# Variants of a minibinder against a catechol 2,3-dioxygenase-like enzyme

## The starting design

The starting design was a 71-residue, four-helix minibinder set against a largely helical surface of a catechol 2,3-dioxygenase-like lactoylglutathione lyase family enzyme. All structures and binding effects described here were computed, not measured in a laboratory.

Target sequence: MTRVLRLHHVAIVVQDLEASTAWYSEHFGFVHQYDYSLPGSRATMLVHGEARIELIQAEGSTPITPQRQDVGTTLRSGGVNHLALGTDDLEATIALLEAAGVEIVIRPADVPNDSGDRFAFIRDNERMLVELLQPAV

Starting binder sequence: RLMTLSEFVREVAKAKTDLAAIVKAFRAYMKAKGKNVTLGDLLSKDLPKLKQSFLDFGMAYVKEEKRRRGQ

Here is the predicted structure of the unmutated complex.
Amino acid sequence: MTRVLRLHHVAIVVQDLEASTAWYSEHFGFVHQYDYSLPGSRATMLVHGEARIELIQAEGSTPITPQRQDVGTTLRSGGVNHLALGTDDLEATIALLEAAGVEIVIRPADVPNDSGDRFAFIRDNERMLVELLQPAV
Amino acid sequence: RLMTLSEFVREVAKAKTDLAAIVKAFRAYMKAKGKNVTLGDLLSKDLPKLKQSFLDFGMAYVKEEKRRRGQ
Repeated sequence: MTRVLRLHHVAIVVQDLEASTAWYSEHFGFVHQYDYSLPGSRATMLVHGEARIELIQAEGSTPITPQRQDVGTTLRSGGVNHLALGTDDLEATIALLEAAGVEIVIRPADVPNDSGDRFAFIRDNERMLVELLQPAV
Repeated sequence: RLMTLSEFVREVAKAKTDLAAIVKAFRAYMKAKGKNVTLGDLLSKDLPKLKQSFLDFGMAYVKEEKRRRGQ
């Protein structure tokens, strides 16, 4: 009875649900799955293949902190740190994202081990760091 | 064999052509045909015909830019 559980989604608290929904759809091809509301919050589940992200706009929440916006400081607080999305073509992905106006924080580089994996970091529309990773072939 | 997005990006860079201009032109071209194309669509594994159309458009754009410059 191994592998009964699978990673289903990551939830992201956002300041503007509609803007973030549009941003992830535009840049990464996420599509709407469903919405729901609770008192004080609204949420949208987005899907791309098997990957899912849940965007949540909640009363009283604050924007992502400056500490979490900077690669030099983001690891100073515990908990879930960032979202990573896989790509088979990291250089082209970054070139097209940059051409569309996305801020590139770390350009494509080798993961510092012998895996052969390559990575980059960008900022989303609310300045959250997002990793893009190309697995070794 | 089929060109990859990486090969295309390298060809655009070699030709000193503006990749952002190509993307904008392709999206305008598709919008005139009634289709709203997102960047996510161009990066999707699930839309190979659209990707090929973009690559063909982009290479024609590069070729026309070279011709206009007298290359």

Binder residues Leu5, Val9, Leu19, Ala20, Leu39, Leu43 and Phe54 covered a mostly nonpolar helix face around target Leu96. Target Glu26 formed a salt bridge with binder Arg27, lay against binder Thr38 and hydrogen-bonded to the binder backbone at Leu39 and Gly40. Along a target loop, Asp89 hydrogen-bonded to binder Ser6, and Asp88 paired with binder Lys45.

Each variant was made from, and compared with, the best binder so far, called the parent sequence.

## Isoleucine in place of Leu39

Isoleucine in place of Leu39 left the design a much stronger predicted binder. At the start of helix 3, leucine had contacted target Glu26, His27, Leu96 and Leu97. Isoleucine kept the backbone-to-backbone bond to Glu26 and lay against target Leu96 and Ala100. Its earlier branching may have suited this surface, although the contacts alone did not explain so large a gain. The mutation was carried forward.

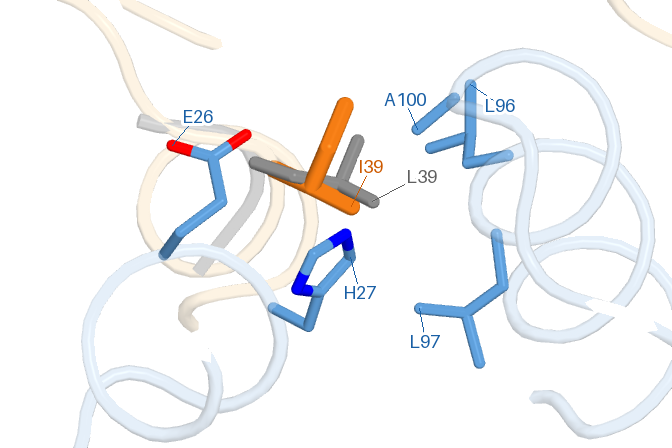
Isoleucine (orange) in place of Leu39 (gray), with target Glu26, His27, Leu96, Leu97 and Ala100 in blue. Dashes in these pictures mark polar contacts in a single prediction; the discussion ignores those that don't recur across predictions.

## Isoleucine in place of Val23, aspartate in place of Ser44

Introduced together, isoleucine in place of Val23 and aspartate in place of Ser44 were a predicted improvement for binding. In helix 2, valine had only grazed target Leu96 and Ala99, whereas the longer isoleucine rested against Leu96. Loop position 44, previously without a steady partner, now brushed target His48. Binder Leu42 also reached Leu96, while the Lys45 salt bridge was lost. Either mutation could have supplied the benefit, and both were kept.

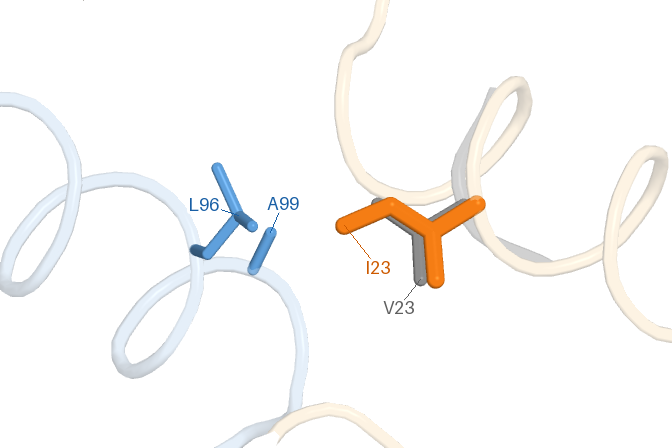
Isoleucine in place of Val23, with target Leu96 and Ala99.

## Phenylalanine in place of Ala20, histidine in place of Thr38

Phenylalanine in place of Ala20 and histidine in place of Thr38, when placed in the parent sequence, shifted predicted binding very unfavorably. Phenylalanine extended alanine's contact with target Ala99 to Ala100, and histidine added a hydrogen bond to target Glu26. However, binder Ile23 and Ile39 both left target Leu96, suggesting that the added bulk disturbed the central packing.

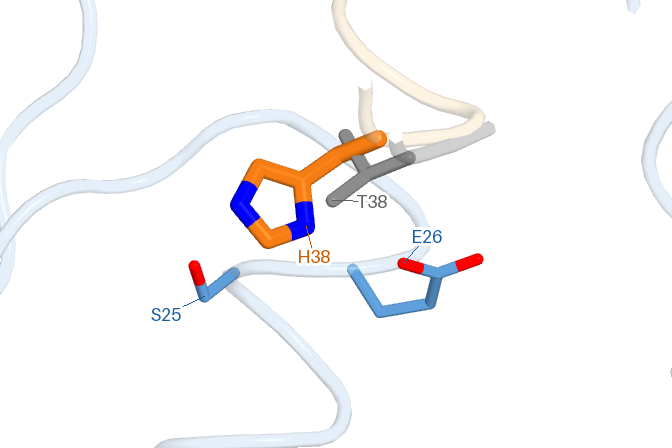
Histidine in place of Thr38, with target Ser25 and Glu26.

## Proline in place of Arg27

Proline in place of Arg27 was predicted to reduce affinity greatly relative to the parent sequence. The salt bridge to target Glu26 disappeared, and proline made no lasting target contact. Lacking both a charge and a backbone amide hydrogen, it may also have destabilized helix 2.

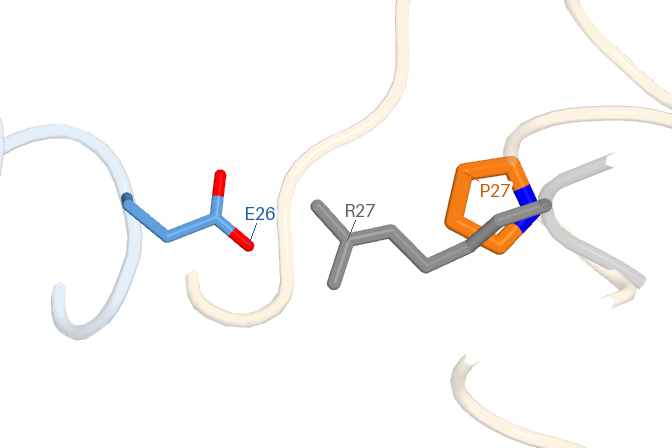
Proline in place of Arg27, with target Glu26.

## Alanine in place of Val12, valine in place of Ile23

Alanine in place of Val12 and valine in place of Ile23 left a much weaker predicted binder. Position 12, in helix 1, had no steady target contact either way. Valine only skimmed target Leu96, which binder Leu5 and Leu42 also lost. The shorter reach at 23 or poorer internal packing at 12 could have been responsible.

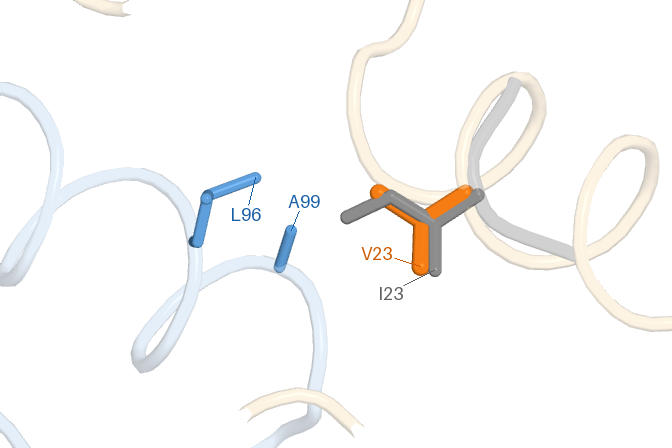
Valine in place of Ile23, with target Leu96 and Ala99.

## Methionine in place of Asp41

Introduced into this binder, methionine in place of Asp41 was roughly neutral for predicted binding. Neither side chain engaged the target consistently from this helix 3 position, which probably explained the tolerance. The parent sequence kept aspartate.

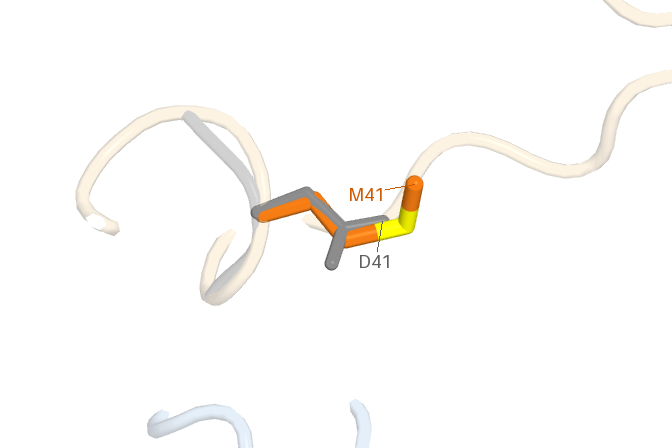
Methionine in place of Asp41, with no target residue near enough to show.

## Glutamine in place of Leu19, isoleucine in place of Leu42

Glutamine in place of Leu19 and isoleucine in place of Leu42 shifted the parent sequence's computed binding sharply for the worse. Leu19 had covered target Ala95 and Ala99, and Leu42 had met target Leu96. The variant could not be placed reliably, so its contacts were unknown. A polar amide facing nonpolar alanines was one plausible cause, and altered branching at 42 another.

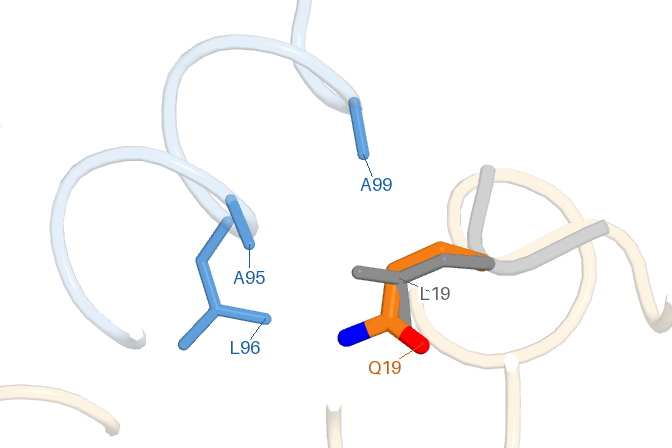
Glutamine in place of Leu19, with target Ala95, Leu96 and Ala99.

## Asparagine in place of Gly40

Compared with the parent sequence, asparagine in place of Gly40 was predicted to lower affinity substantially. The backbone bond to target Glu26 persisted, and the new side chain met target Phe28 and Gly29. Binder Ser6, however, lost its backbone bond to target Asp89, and binder Val9 left target Ala92. A side chain at this close approach may have tilted the binder.

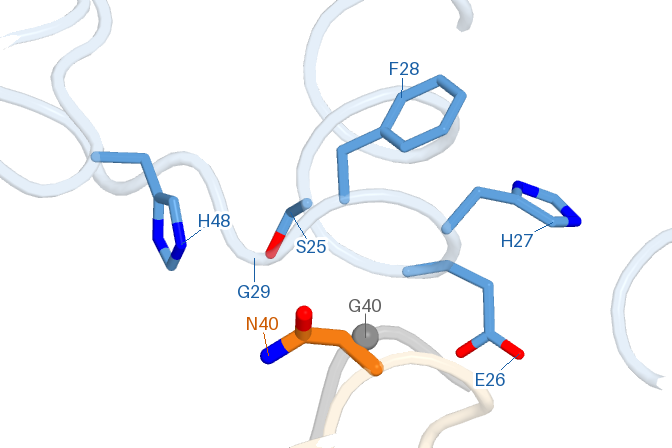
Asparagine in place of Gly40, with target Ser25 through Gly29 and His48.

## Phenylalanine in place of Leu19, methionine in place of Lys45

Phenylalanine in place of Leu19 and methionine in place of Lys45 made the binder far weaker in the prediction. The ring kept target Ala95 but exchanged Ala99 for Leu96. Methionine, like lysine, only brushed target Asp88. Either a poorly fitting ring or the loss of positive charge near that aspartate could have contributed.

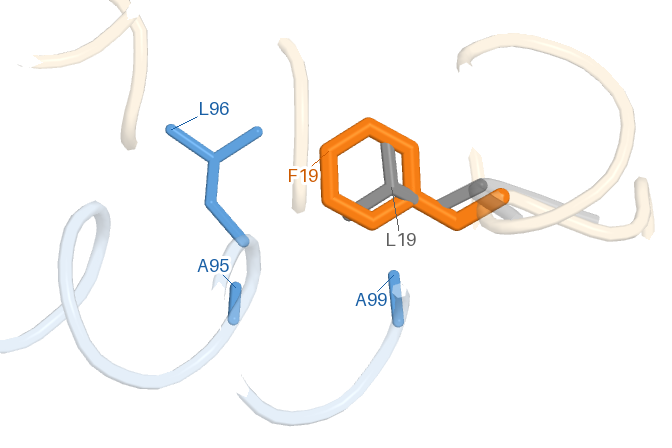
Phenylalanine in place of Leu19, with target Ala95, Leu96 and Ala99.

## Leucine in place of Ala20, tyrosine in place of Arg27

Introduced into helix 2, leucine in place of Ala20 and tyrosine in place of Arg27 were a major setback for predicted binding. Alanine had sat against target Ala99, and arginine had paired with target Glu26. No dependable arrangement emerged for the variant. Tyrosine could not supply arginine's charge, and leucine may have been too large.

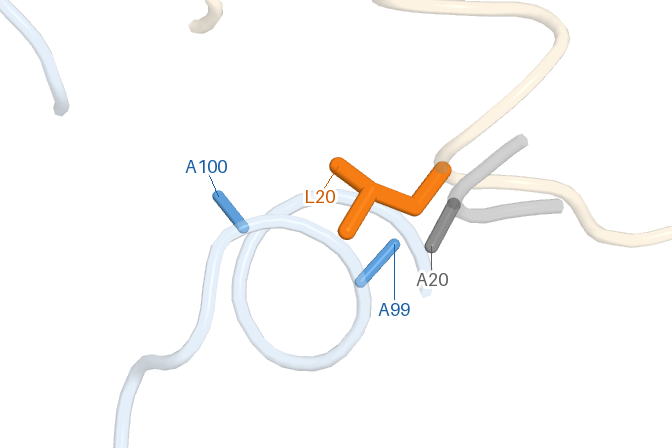
Leucine in place of Ala20, with target Ala99 and Ala100.

## Glutamate in place of Tyr29

Glutamate in place of Tyr29, when placed in the parent sequence, left predicted binding about where it was. This helix 2 position had no persistent target contact before or after, consistent with its accepting very different chemistry. The mutation was not retained.

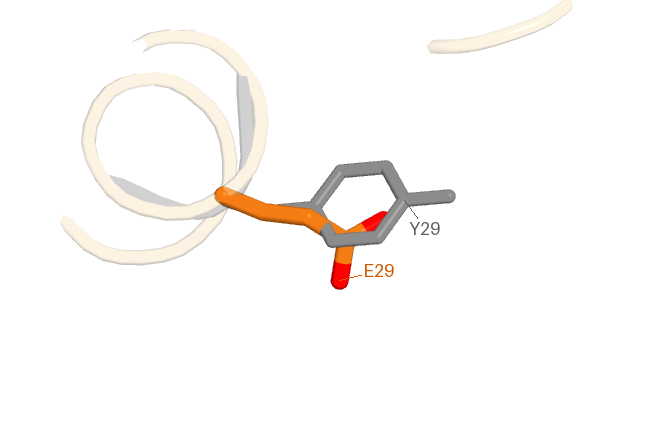
Glutamate in place of Tyr29, with no target residue close enough to appear.

## Phenylalanine in place of Ala20, tyrosine in place of Ile39

Phenylalanine in place of Ala20 and tyrosine in place of Ile39 were predicted to reduce affinity far below that of the parent sequence. Both positions kept their target partners: Ala99 for position 20, and Glu26, Leu96 and Ala100 for position 39. Binder Leu5 lost target Leu96. The contacts explained little, although crowding by the rings was plausible.

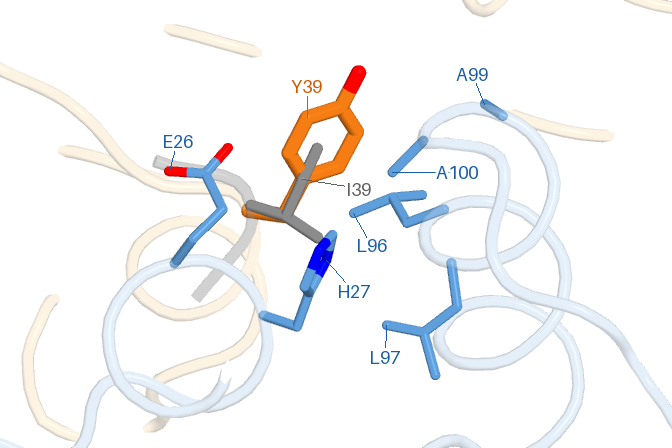
Tyrosine in place of Ile39, with target Glu26, His27, Leu96, Leu97, Ala99 and Ala100.

## Glutamate in place of Leu5, tryptophan in place of Thr38

Glutamate in place of Leu5 and tryptophan in place of Thr38 left a much poorer predicted binder. Leucine had covered target Ala92 and Leu96, and threonine had adjoined target Glu26. The variant's position on the target was uncertain. A charge on the nonpolar patch was probably costly, but the bulky tryptophan could also have interfered.

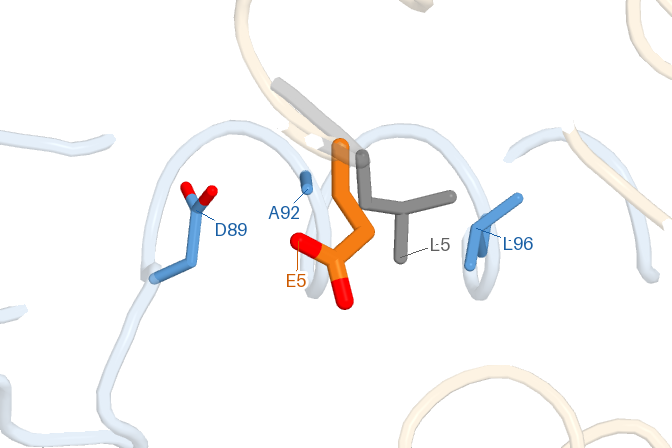
Glutamate in place of Leu5, with target Asp89, Ala92 and Leu96.

## Valine in place of Leu43

Introduced into helix 3, valine in place of Leu43 was a large setback for computed binding. Leucine had spanned target Thr93 and Leu96, whereas valine reached only Thr93. Binder Leu5, Ser6 and Val9 also lost contacts, suggesting that underfilling this site unsettled helix 1.

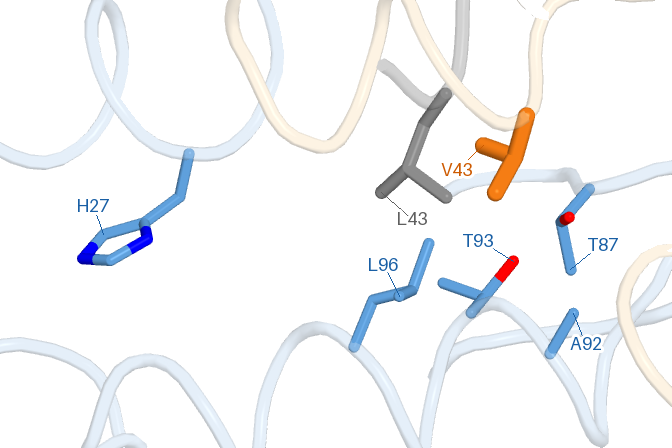
Valine in place of Leu43, with target His27, Thr87, Ala92, Thr93 and Leu96.

## Valine in place of Leu5

In the parent sequence, valine in place of Leu5 shifted modelled binding very unfavorably. Valine still met target Ala92 and Leu96, although binder Val9 lost Ala92. The contacts did not account for the size of the drop, which may have reflected valine's smaller surface and lower helix propensity.

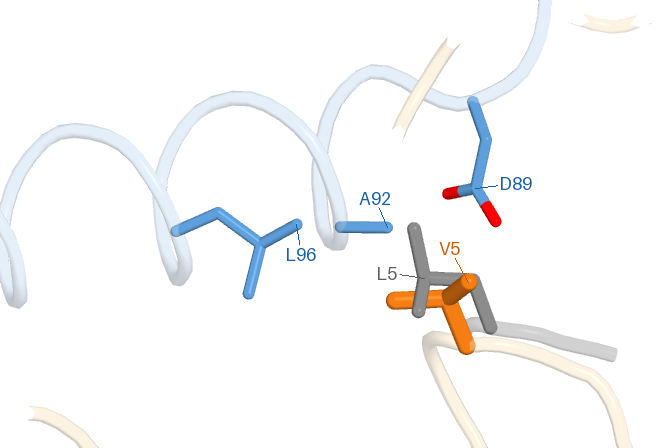
Valine in place of Leu5, with target Asp89, Ala92 and Leu96.

## Histidines in place of Thr38 and Ile39

Histidines in place of Thr38 and Ile39 were predicted to cut affinity sharply compared with the parent sequence. Both stayed beside target Glu26, but position 39 lost target Leu96, as did binder Leu5 and Ile23. A polar imidazole probably served this patch less well than isoleucine, although neither mutation was tested alone.

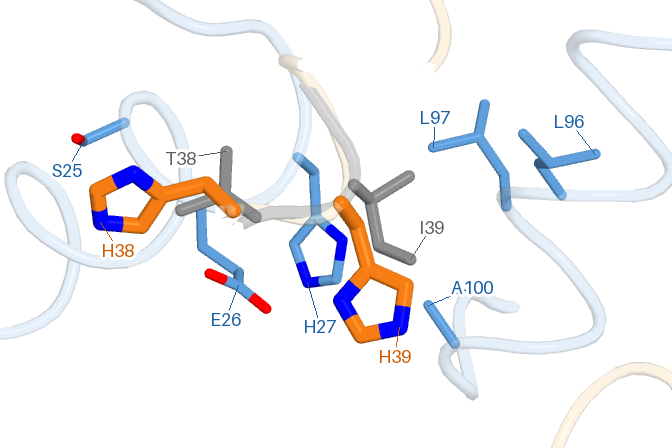
Histidines in place of Thr38 and Ile39, with target Ser25, Glu26, His27, Leu96, Leu97 and Ala100.

## Phenylalanine in place of Leu43, isoleucine in place of Leu55

Phenylalanine in place of Leu43 and isoleucine in place of Leu55 left a stronger predicted binder. The ring kept leucine's contacts with target Thr93 and Leu96 and added Phe28 and Leu97. Binder Gly40 gained a backbone hydrogen bond to target His27. Position 55, in helix 4, remained without a steady target partner. Fuller packing at 43 was therefore the likelier cause, though it was not isolated. Both mutations were carried forward.

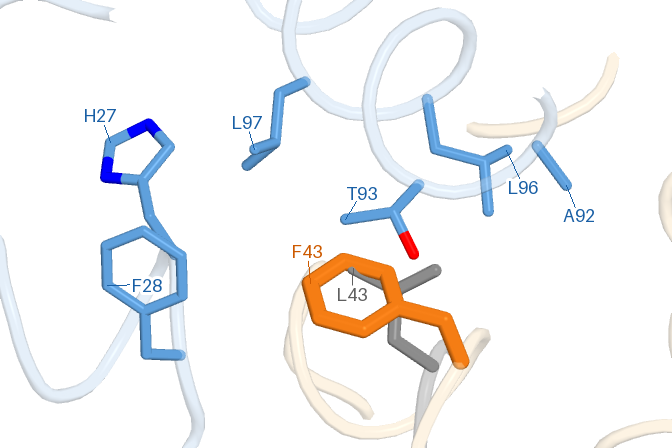
Phenylalanine in place of Leu43, with target His27, Phe28, Ala92, Thr93, Leu96 and Leu97.

## Arginine in place of Leu19, leucine in place of Phe43

Introduced together, arginine in place of Leu19 and leucine in place of Phe43 were a severe setback for predicted binding. Arginine kept target Ala95 and Ala99 but lost Leu96, and leucine fell short of target Phe28. Hydrogen bonds from binder Gly40 and Asp44 to target His27 and His48, respectively, also disappeared. Charge on a nonpolar face and reduced filling may both have mattered.

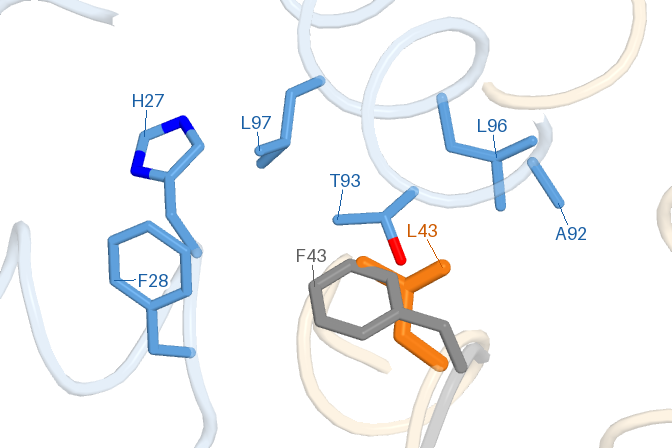
Leucine in place of Phe43, with target His27, Phe28, Ala92, Thr93, Leu96 and Leu97.

## The final design

The best design carried Ile23, Ile39, Phe43, Asp44 and Ile55. It was predicted to bind far better than the starting design, and its interface was modelled with confidence.

Final binder sequence: RLMTLSEFVREVAKAKTDLAAIIKAFRAYMKAKGKNVTIGDLFDKDLPKLKQSFIDFGMAYVKEEKRRRGQ

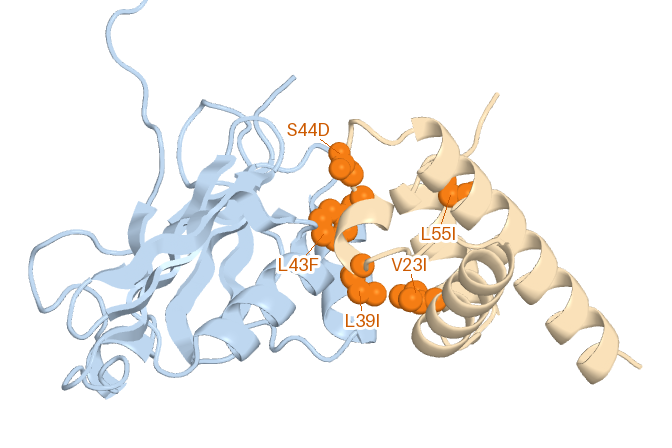
The final complex, with the target in pale blue, the binder in pale orange and side chains that differ from the start as orange spheres.

## What the predictions favored

The predictions favored closely fitted nonpolar side chains around target Leu96: leucine at binder positions 5, 19 and 42, isoleucine at 23 and 39, and phenylalanine at 43, reaching toward target Phe28. Single mutations supported the importance of positions 5, 39 and 43, while the other preferences rested on paired changes. Around target Glu26, the favored binder had arginine at 27 for a salt bridge and glycine at 40 for a close backbone approach. Binder Ser6 and Asp44 added hydrogen bonds to target Asp89 and His48, whereas binder positions 29 and 41 tolerated the replacements tried.

The predictions argued against valine at binder position 5 or 43, proline at 27 and asparagine at 40. Less directly, they disfavored polar or charged residues at 5, 19 and 39, aromatic rings at 19 and 39, and extra bulk at 20 and 38. Added size accompanied better predicted binding only where packing around target Leu96 was extended.